# Reading the interface of a minibinder against an EthD domain protein

A lysine projects from a helix of the target, an EthD domain-containing protein from Sphingomonadales, with small nonpolar residues nearby and a long loop beyond. An 89-residue helical minibinder lies across this surface. All structures and binding effects here come from prediction rather than measurement.

Target sequence: MAKHILLALTNPVEGRDAEYNDWYNNVAYPTYKSLPGLVPLGRFKAIDVPHMFPFEMDNQFQYLSMYYFESDDAIAFMERIKATFAERPEYVFSQDIDQSRFFEPIFVALGDVNFEPIDRYEALKR

Starting binder: HFAHYPNEHYLRVLRRHAKGREGRRRVARWLELDIKLRERQFRAALKAYEDSVANGDSPERVEQLLRNLIRTGDMIEALEAELERLRSQ

The predicted pose of the binder on its target:
Amino acid sequence: MAKHILLALTNPVEGRDAEYNDWYNNVAYPTYKSLPGLVPLGRFKAIDVPHMFPFEMDNQFQYLSMYYFESDDAIAFMERIKATFAERPEYVFSQDIDQSRFFEPIFVALGDVNFEPIDRYEALKR
Amino acid sequence: HFAHYPNEHYLRVLRRHAKGREGRRRVARWLELDIKLRERQFRAALKAYEDSVANGDSPERVEQLLRNLIRTGDMIEALEAELERLRSQ
């Protein structure tokens, strides 16, 4: 089966970061972790660093969640995810997510993938 | 203020996948799931707005919650129209 990564690029409603993160950490992420076939890879926050290249567009998103899945029909996989959400009446988006600045692209792997964390001690030996 | 929910790109992608009898069935199922999820979201947004008014929350917060509610309602309406269009083909 083909290997995929799903990125959830999101923003809190302005001024509601704490409530957004509380909901995301305690509801959204655990819910995704419980979905069959979807493997959470972690949550990340954008940092203020100079762009690597002068032609880059601005980053529009403050937060990233990463997920891995394997499928030979990604549309069917995503439909099953939607159906699973539909069967879980407790799952609703927080009012503190800015749905006008929300983007979930999916990518297929071009080769082997490695999701194990780099051993910090081994990285320091270099 | 964004005026288009679902956005134009979302509908264009769905229509691209709605080819043939099987494609139309898959997209209709996708839209039915979307509508169900957005209706649940609408109820949650309505409760949050009503609670905010009752609690005397700031005008800015009340307005933000009202925008969430209106946006969700507009999306349901657009999704229902798309589903009806698909089924009339």

The binder's second helix runs past that lysine, target K82, while its third meets the loop around target Q95. Each step swaps binder residues in the current lead, initially the starting design.

## Step 1: D34Y

Binder D34 forms a salt bridge with target K82. D34Y is a predicted regression from the current lead. Tyrosine still lies against the lysine, but that contact probably cannot replace the charge pair.

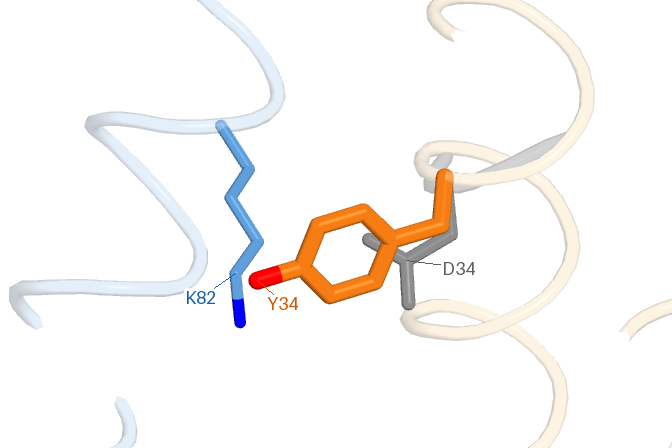
D34Y beside target K82, with the old side chain gray, the new one orange and target residues blue. In every panel, a dashed line is a polar contact in that particular model; the description keeps to bonds found in a majority of the models.

## Step 2: R26W

Binder R26 pairs with target D73 and rests against I75. For predicted binding, R26W is inconsequential. Tryptophan keeps the I75 contact and hydrogen-bonds to target E79, perhaps offsetting the lost salt bridge.

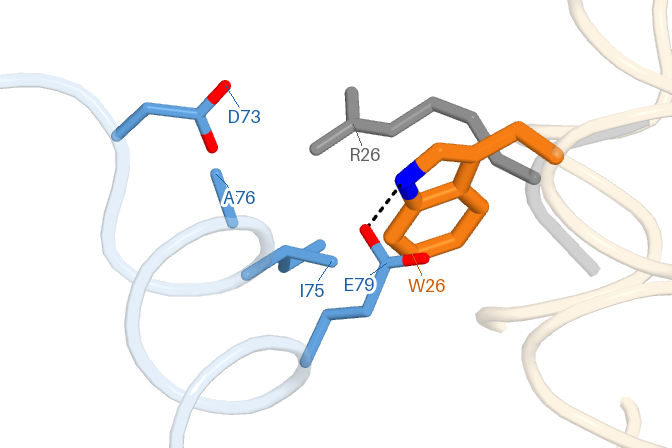
R26W with target D73, I75, A76 and E79.

## Step 3: Q64S

Binder Q64 touches target V13 and hydrogen-bonds to the Q95 backbone. With Q64S, modelled binding is essentially unchanged. Serine only grazes V13, so the glutamine's contacts appear dispensable.

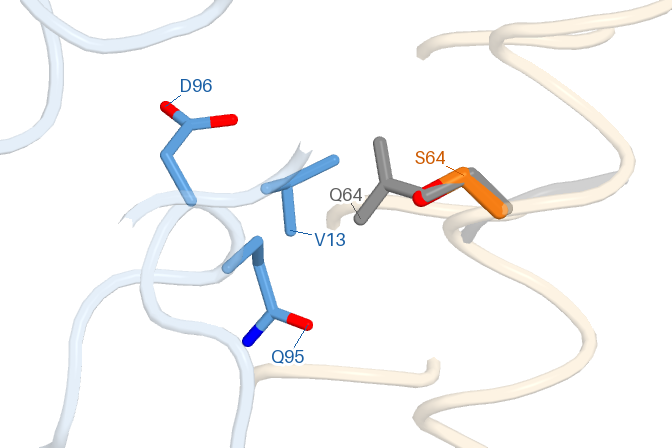
Q64S with target V13, Q95 and D96.

## Step 4: Y10P+R40I+Q64Y

Binder Y10 brushes target K82, and Q64 meets V13 and Q95. Binder R40 hydrogen-bonds to the target backbone at F85, A86, R88 and Y91. Y10P+R40I+Q64Y is computed to be strongly unfavorable. Isoleucine retains only a contact with target P89, while tyrosine bonds to the I97 backbone. Proline loses touch and may distort the first helix, but the swaps cannot be judged separately.

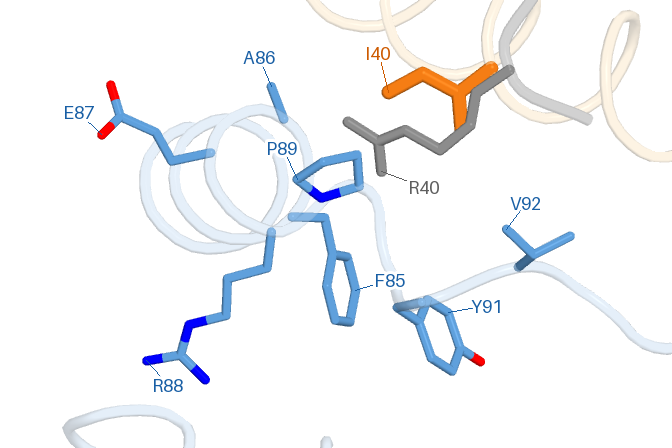
R40I with target F85 through P89, Y91 and V92.

## Step 5: K36G+R40E+A44W

Binder K36 leans on target A86, R40 bonds to the neighboring backbone, and A44 touches V92. The K36G+R40E+A44W change hurts predicted binding. Glycine loses its contact, and tryptophan finds no partner beyond V92. Glutamate touches target P89 and V92 but cannot donate hydrogen bonds to backbone carbonyls, one possible cause.

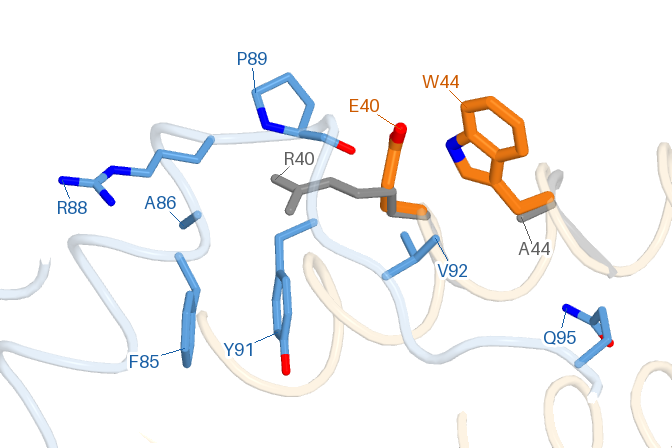
R40E and A44W with target A86, P89, V92 and their neighbors.

## Step 6: Y5F+L33K+A45L

Binder L33 sits against target K82 and A83, while Y5 skims Q99 and S100, and A45 skims Q95. Y5F+L33K+A45L is a large predicted regression. The binder cannot be placed reliably, leaving no contacts to read. A positive charge beside K82 and added bulk near Q95 are both suspects.

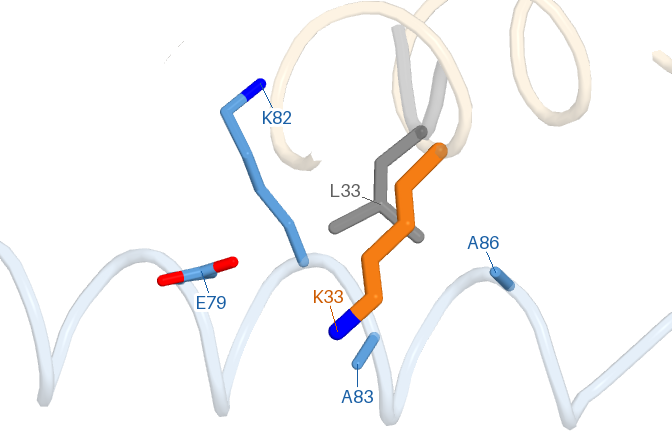
L33K overlaid on the earlier design's pose, with target E79, K82, A83 and A86.

## Step 7: Y10H+K36R+L37N

Binder Y10 grazes target K82, K36 touches A86, and L37 covers F85 and A86. For modelled binding, Y10H+K36R+L37N makes little difference. Histidine loses contact and arginine only brushes A86. Asparagine keeps leucine's partners and bonds to the target backbone at K82 and A86, which may compensate for its polarity.

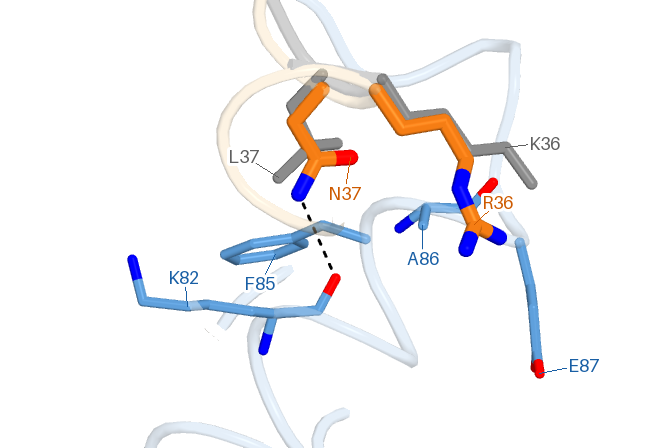
L37N and K36R with target K82, F85, A86 and E87.

## Step 8: F2E+H17K+K36R

Binder F2 skims target S100, H17 rests on I75, and K36 on A86. Introducing F2E+H17K+K36R leaves predicted binding about the same. Lysine preserves the I75 contact, glutamate makes no lasting one, and arginine again grazes A86. These positions seem tolerant.

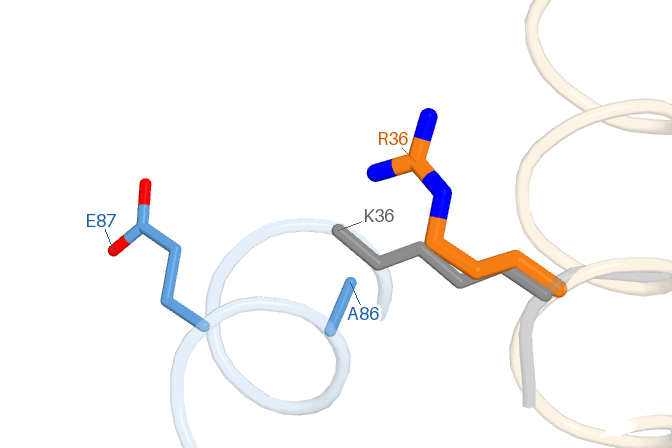
K36R with target A86 and E87.

## Step 9: R40N+Q64F+D74F

Binder R40 bonds to the backbone around target A86, Q64 meets V13 and Q95, and D74 has no regular target partner. R40N+Q64F+D74F has no clear computed effect. N40 touches only target P89, F64 keeps only V13, and F74 stays clear. Opposing effects could be cancelling.

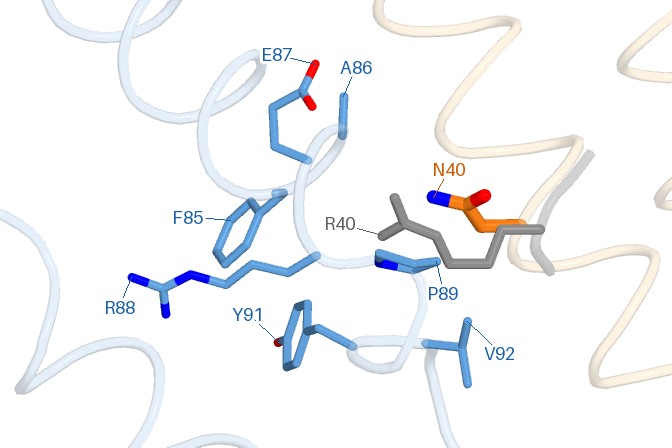
R40N with target F85 through P89, Y91 and V92.

## Step 10: R40N

This time only binder R40 changes, with its backbone bonds to target F85, A86, R88 and Y91 at stake. R40N helps predicted binding and becomes the current lead. Asparagine bonds to the A86 backbone and touches P89, while binder D34 and L37 gain packing against target K82. A shorter side chain may let the helix settle better, despite fewer hydrogen bonds. The other swaps in step 9 apparently masked this gain.

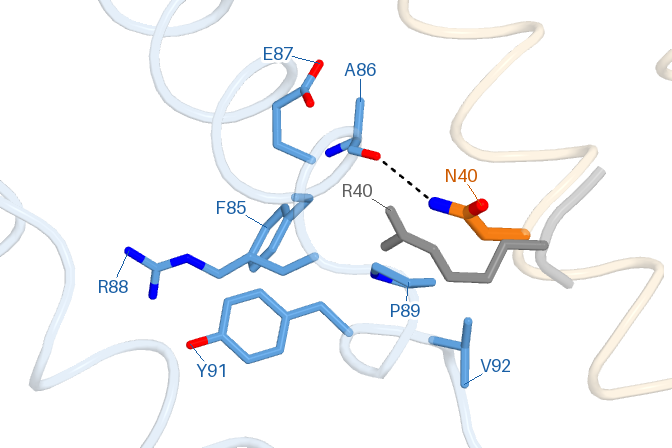
R40N alone, with target A86, P89 and the surrounding residues.

## Step 11: A45I

Binder A45 lies just within reach of target Q95. A45I is a predicted setback against the new lead. Isoleucine presses against Q95, but binder A48 loses that residue, N68 loses its backbone bond, and R38 releases target Q99. Nonpolar bulk probably disturbs this polar patch.

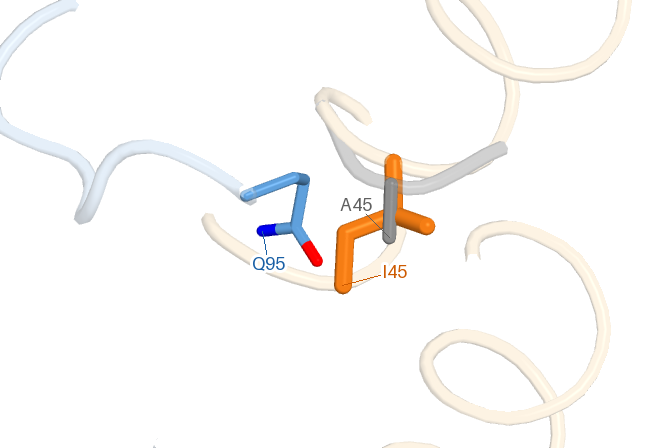
A45I beside target Q95.

## Step 12: K36G+L37I+R71Q

Binder K36 touches target A86, L37 covers K82, F85 and A86, and R71 grazes S100. For computed binding, K36G+L37I+R71Q is inconsequential. Isoleucine keeps leucine's partners. Glycine and glutamine lose contact, suggesting that the residues they replace contribute little.

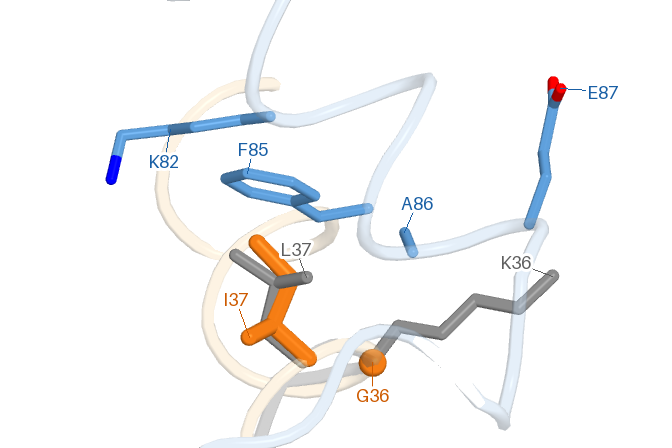
L37I and K36G with target K82, F85, A86 and E87.

## Step 13: Q41L

Binder Q41 lies against target F93 and hydrogen-bonds to its backbone. With Q41L, predicted binding weakens. Leucine retains the packing but cannot make the bond, the likeliest cause, although the salt bridge from binder R29 to target E79 also disappears.

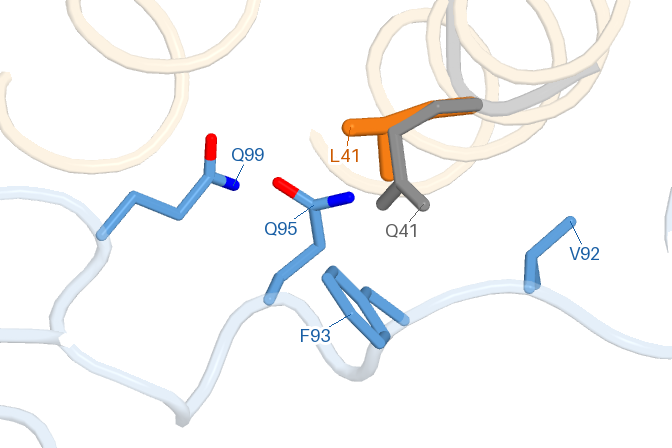
Q41L with target V92, F93, Q95 and Q99.

## Step 14: Q41N

The same glutamine, bonded to the target F93 backbone, is now shortened. Q41N has essentially no modelled effect. Asparagine preserves that bond and rests against target V92. Compared with leucine, this suggests the amide matters more than side-chain length.

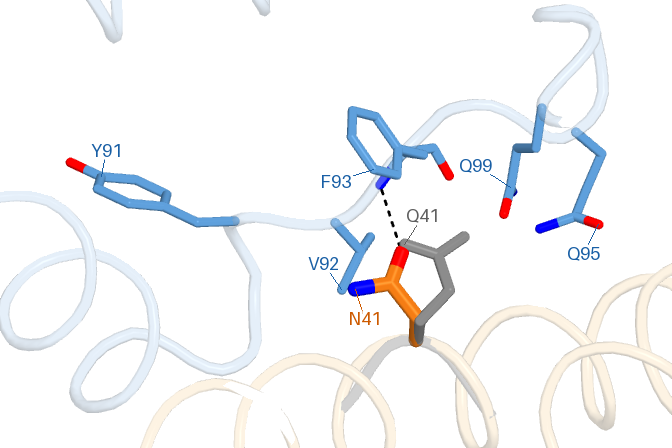
Q41N with target Y91, V92, F93, Q95 and Q99.

## Step 15: N40R+Q41N+A45V

Binder N40 and Q41 bond to the target backbone at A86 and F93, respectively, and A45 skims Q95. The N40R+Q41N+A45V change hurts predicted binding. Arginine regains its backbone bonds, but N41 now loses its bond to F93. Valine meets Q95, with the same neighboring losses as in step 11. Any of the swaps could contribute.

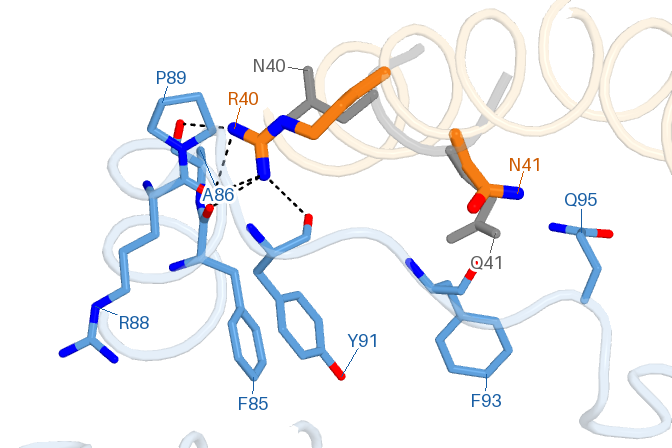
N40R and Q41N with target A86, P89, F93, Q95 and their neighbors.

## Step 16: W30I+L37I+A45N

Binder W30 spans target I75, M78, E79 and K82, L37 covers K82, F85 and A86, and A45 grazes Q95. W30I+L37I+A45N is a predicted improvement and becomes the current lead. I30 touches only K82, I37 keeps leucine's contacts, and binder Y10 gains a hydrogen bond to K82. N45 bonds to target Q95 and Q99, plausibly suiting that patch better than nonpolar residues do, though no swap is isolated.

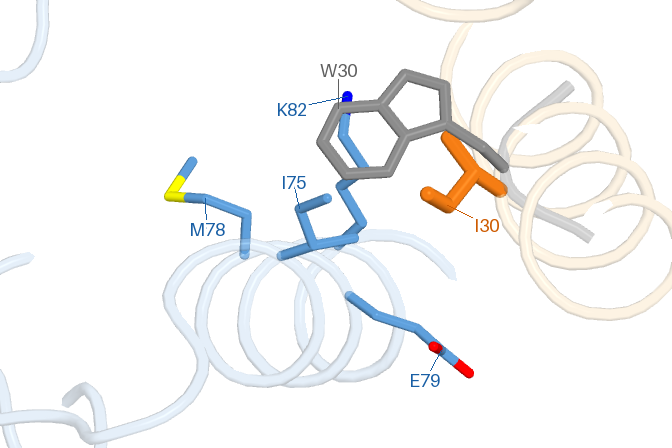
W30I with target I75, M78, E79 and K82.

## Step 17: L33N+I37A+N40R

Binder L33 and I37 together cover target E79, K82, A83, F85 and A86, while N40 meets A86 and P89. For modelled binding, L33N+I37A+N40R is harmful. Asparagine stays against the target helix, alanine loses contact, and arginine again bonds to the backbone. Thinner nonpolar packing may be responsible, along with the undoing of step 10.

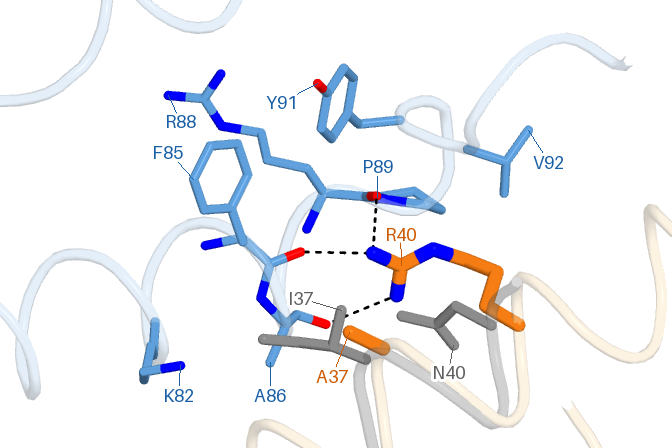
N40R and I37A with target K82, F85, A86, P89 and their neighbors.

## Step 18: D34R+R38I+R71T

Binder D34 pairs with target K82, R38 grazes F93, and R71 rests on S100. Introducing D34R+R38I+R71T sharply weakens predicted binding. Isoleucine and threonine lose contact, and binder Y10 and I30 both release K82. R34 puts like charges together, a likely cause given step 1, though the other swaps may share the cost.

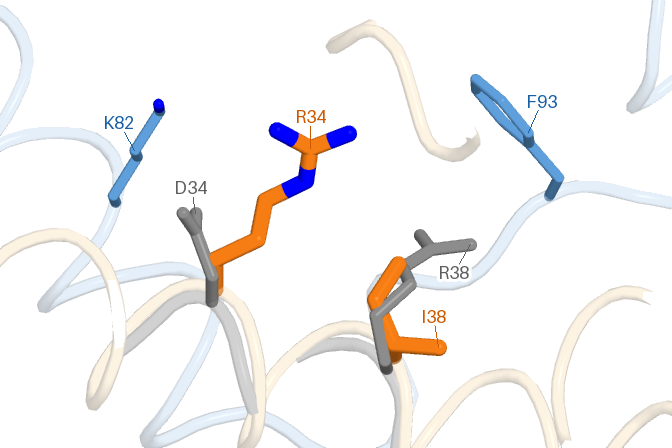
D34R and R38I with target K82 and F93.

## What this target wants

The best design comes from step 16 and carries W30I+L37I+R40N+A45N. Its interface is modelled confidently, and it is predicted to bind better than the starting design.

Final binder: HFAHYPNEHYLRVLRRHAKGREGRRRVARILELDIKIRENQFRANLKAYEDSVANGDSPERVEQLLRNLIRTGDMIEALEAELERLRSQ

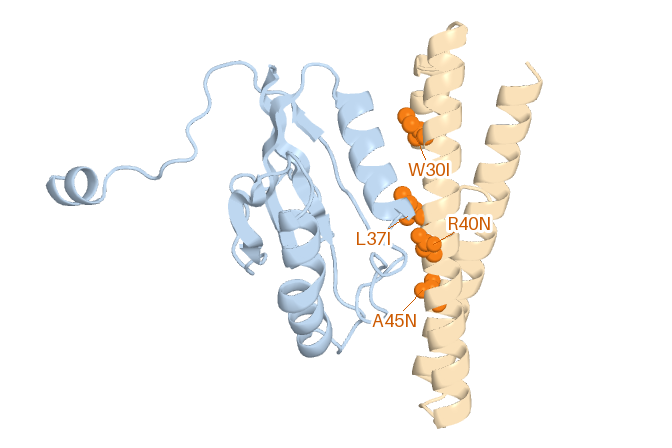
The final complex, with the target pale blue, the binder pale orange and side chains that differ from the start as orange spheres.

The predictions favor an acidic residue at binder position 34, facing target K82, with medium nonpolar side chains around it at 30, 33 and 37. Position 37 also tolerates a backbone-bonding asparagine. Along the target loop they favor amides: asparagine at 40 for the A86 backbone, glutamine or asparagine at 41 for the F93 backbone and, less certainly, asparagine at 45 for Q95 and Q99. Binder positions 17, 26, 36 and 64 accept some variation.

They argue against losing the charge pair with K82, placing positive charge at 33 or 34, removing the hydrogen bond at 41, or adding nonpolar bulk at 45. Extra contacts alone are a poor guide, since arginine at 40 makes more than asparagine yet is predicted to bind less well.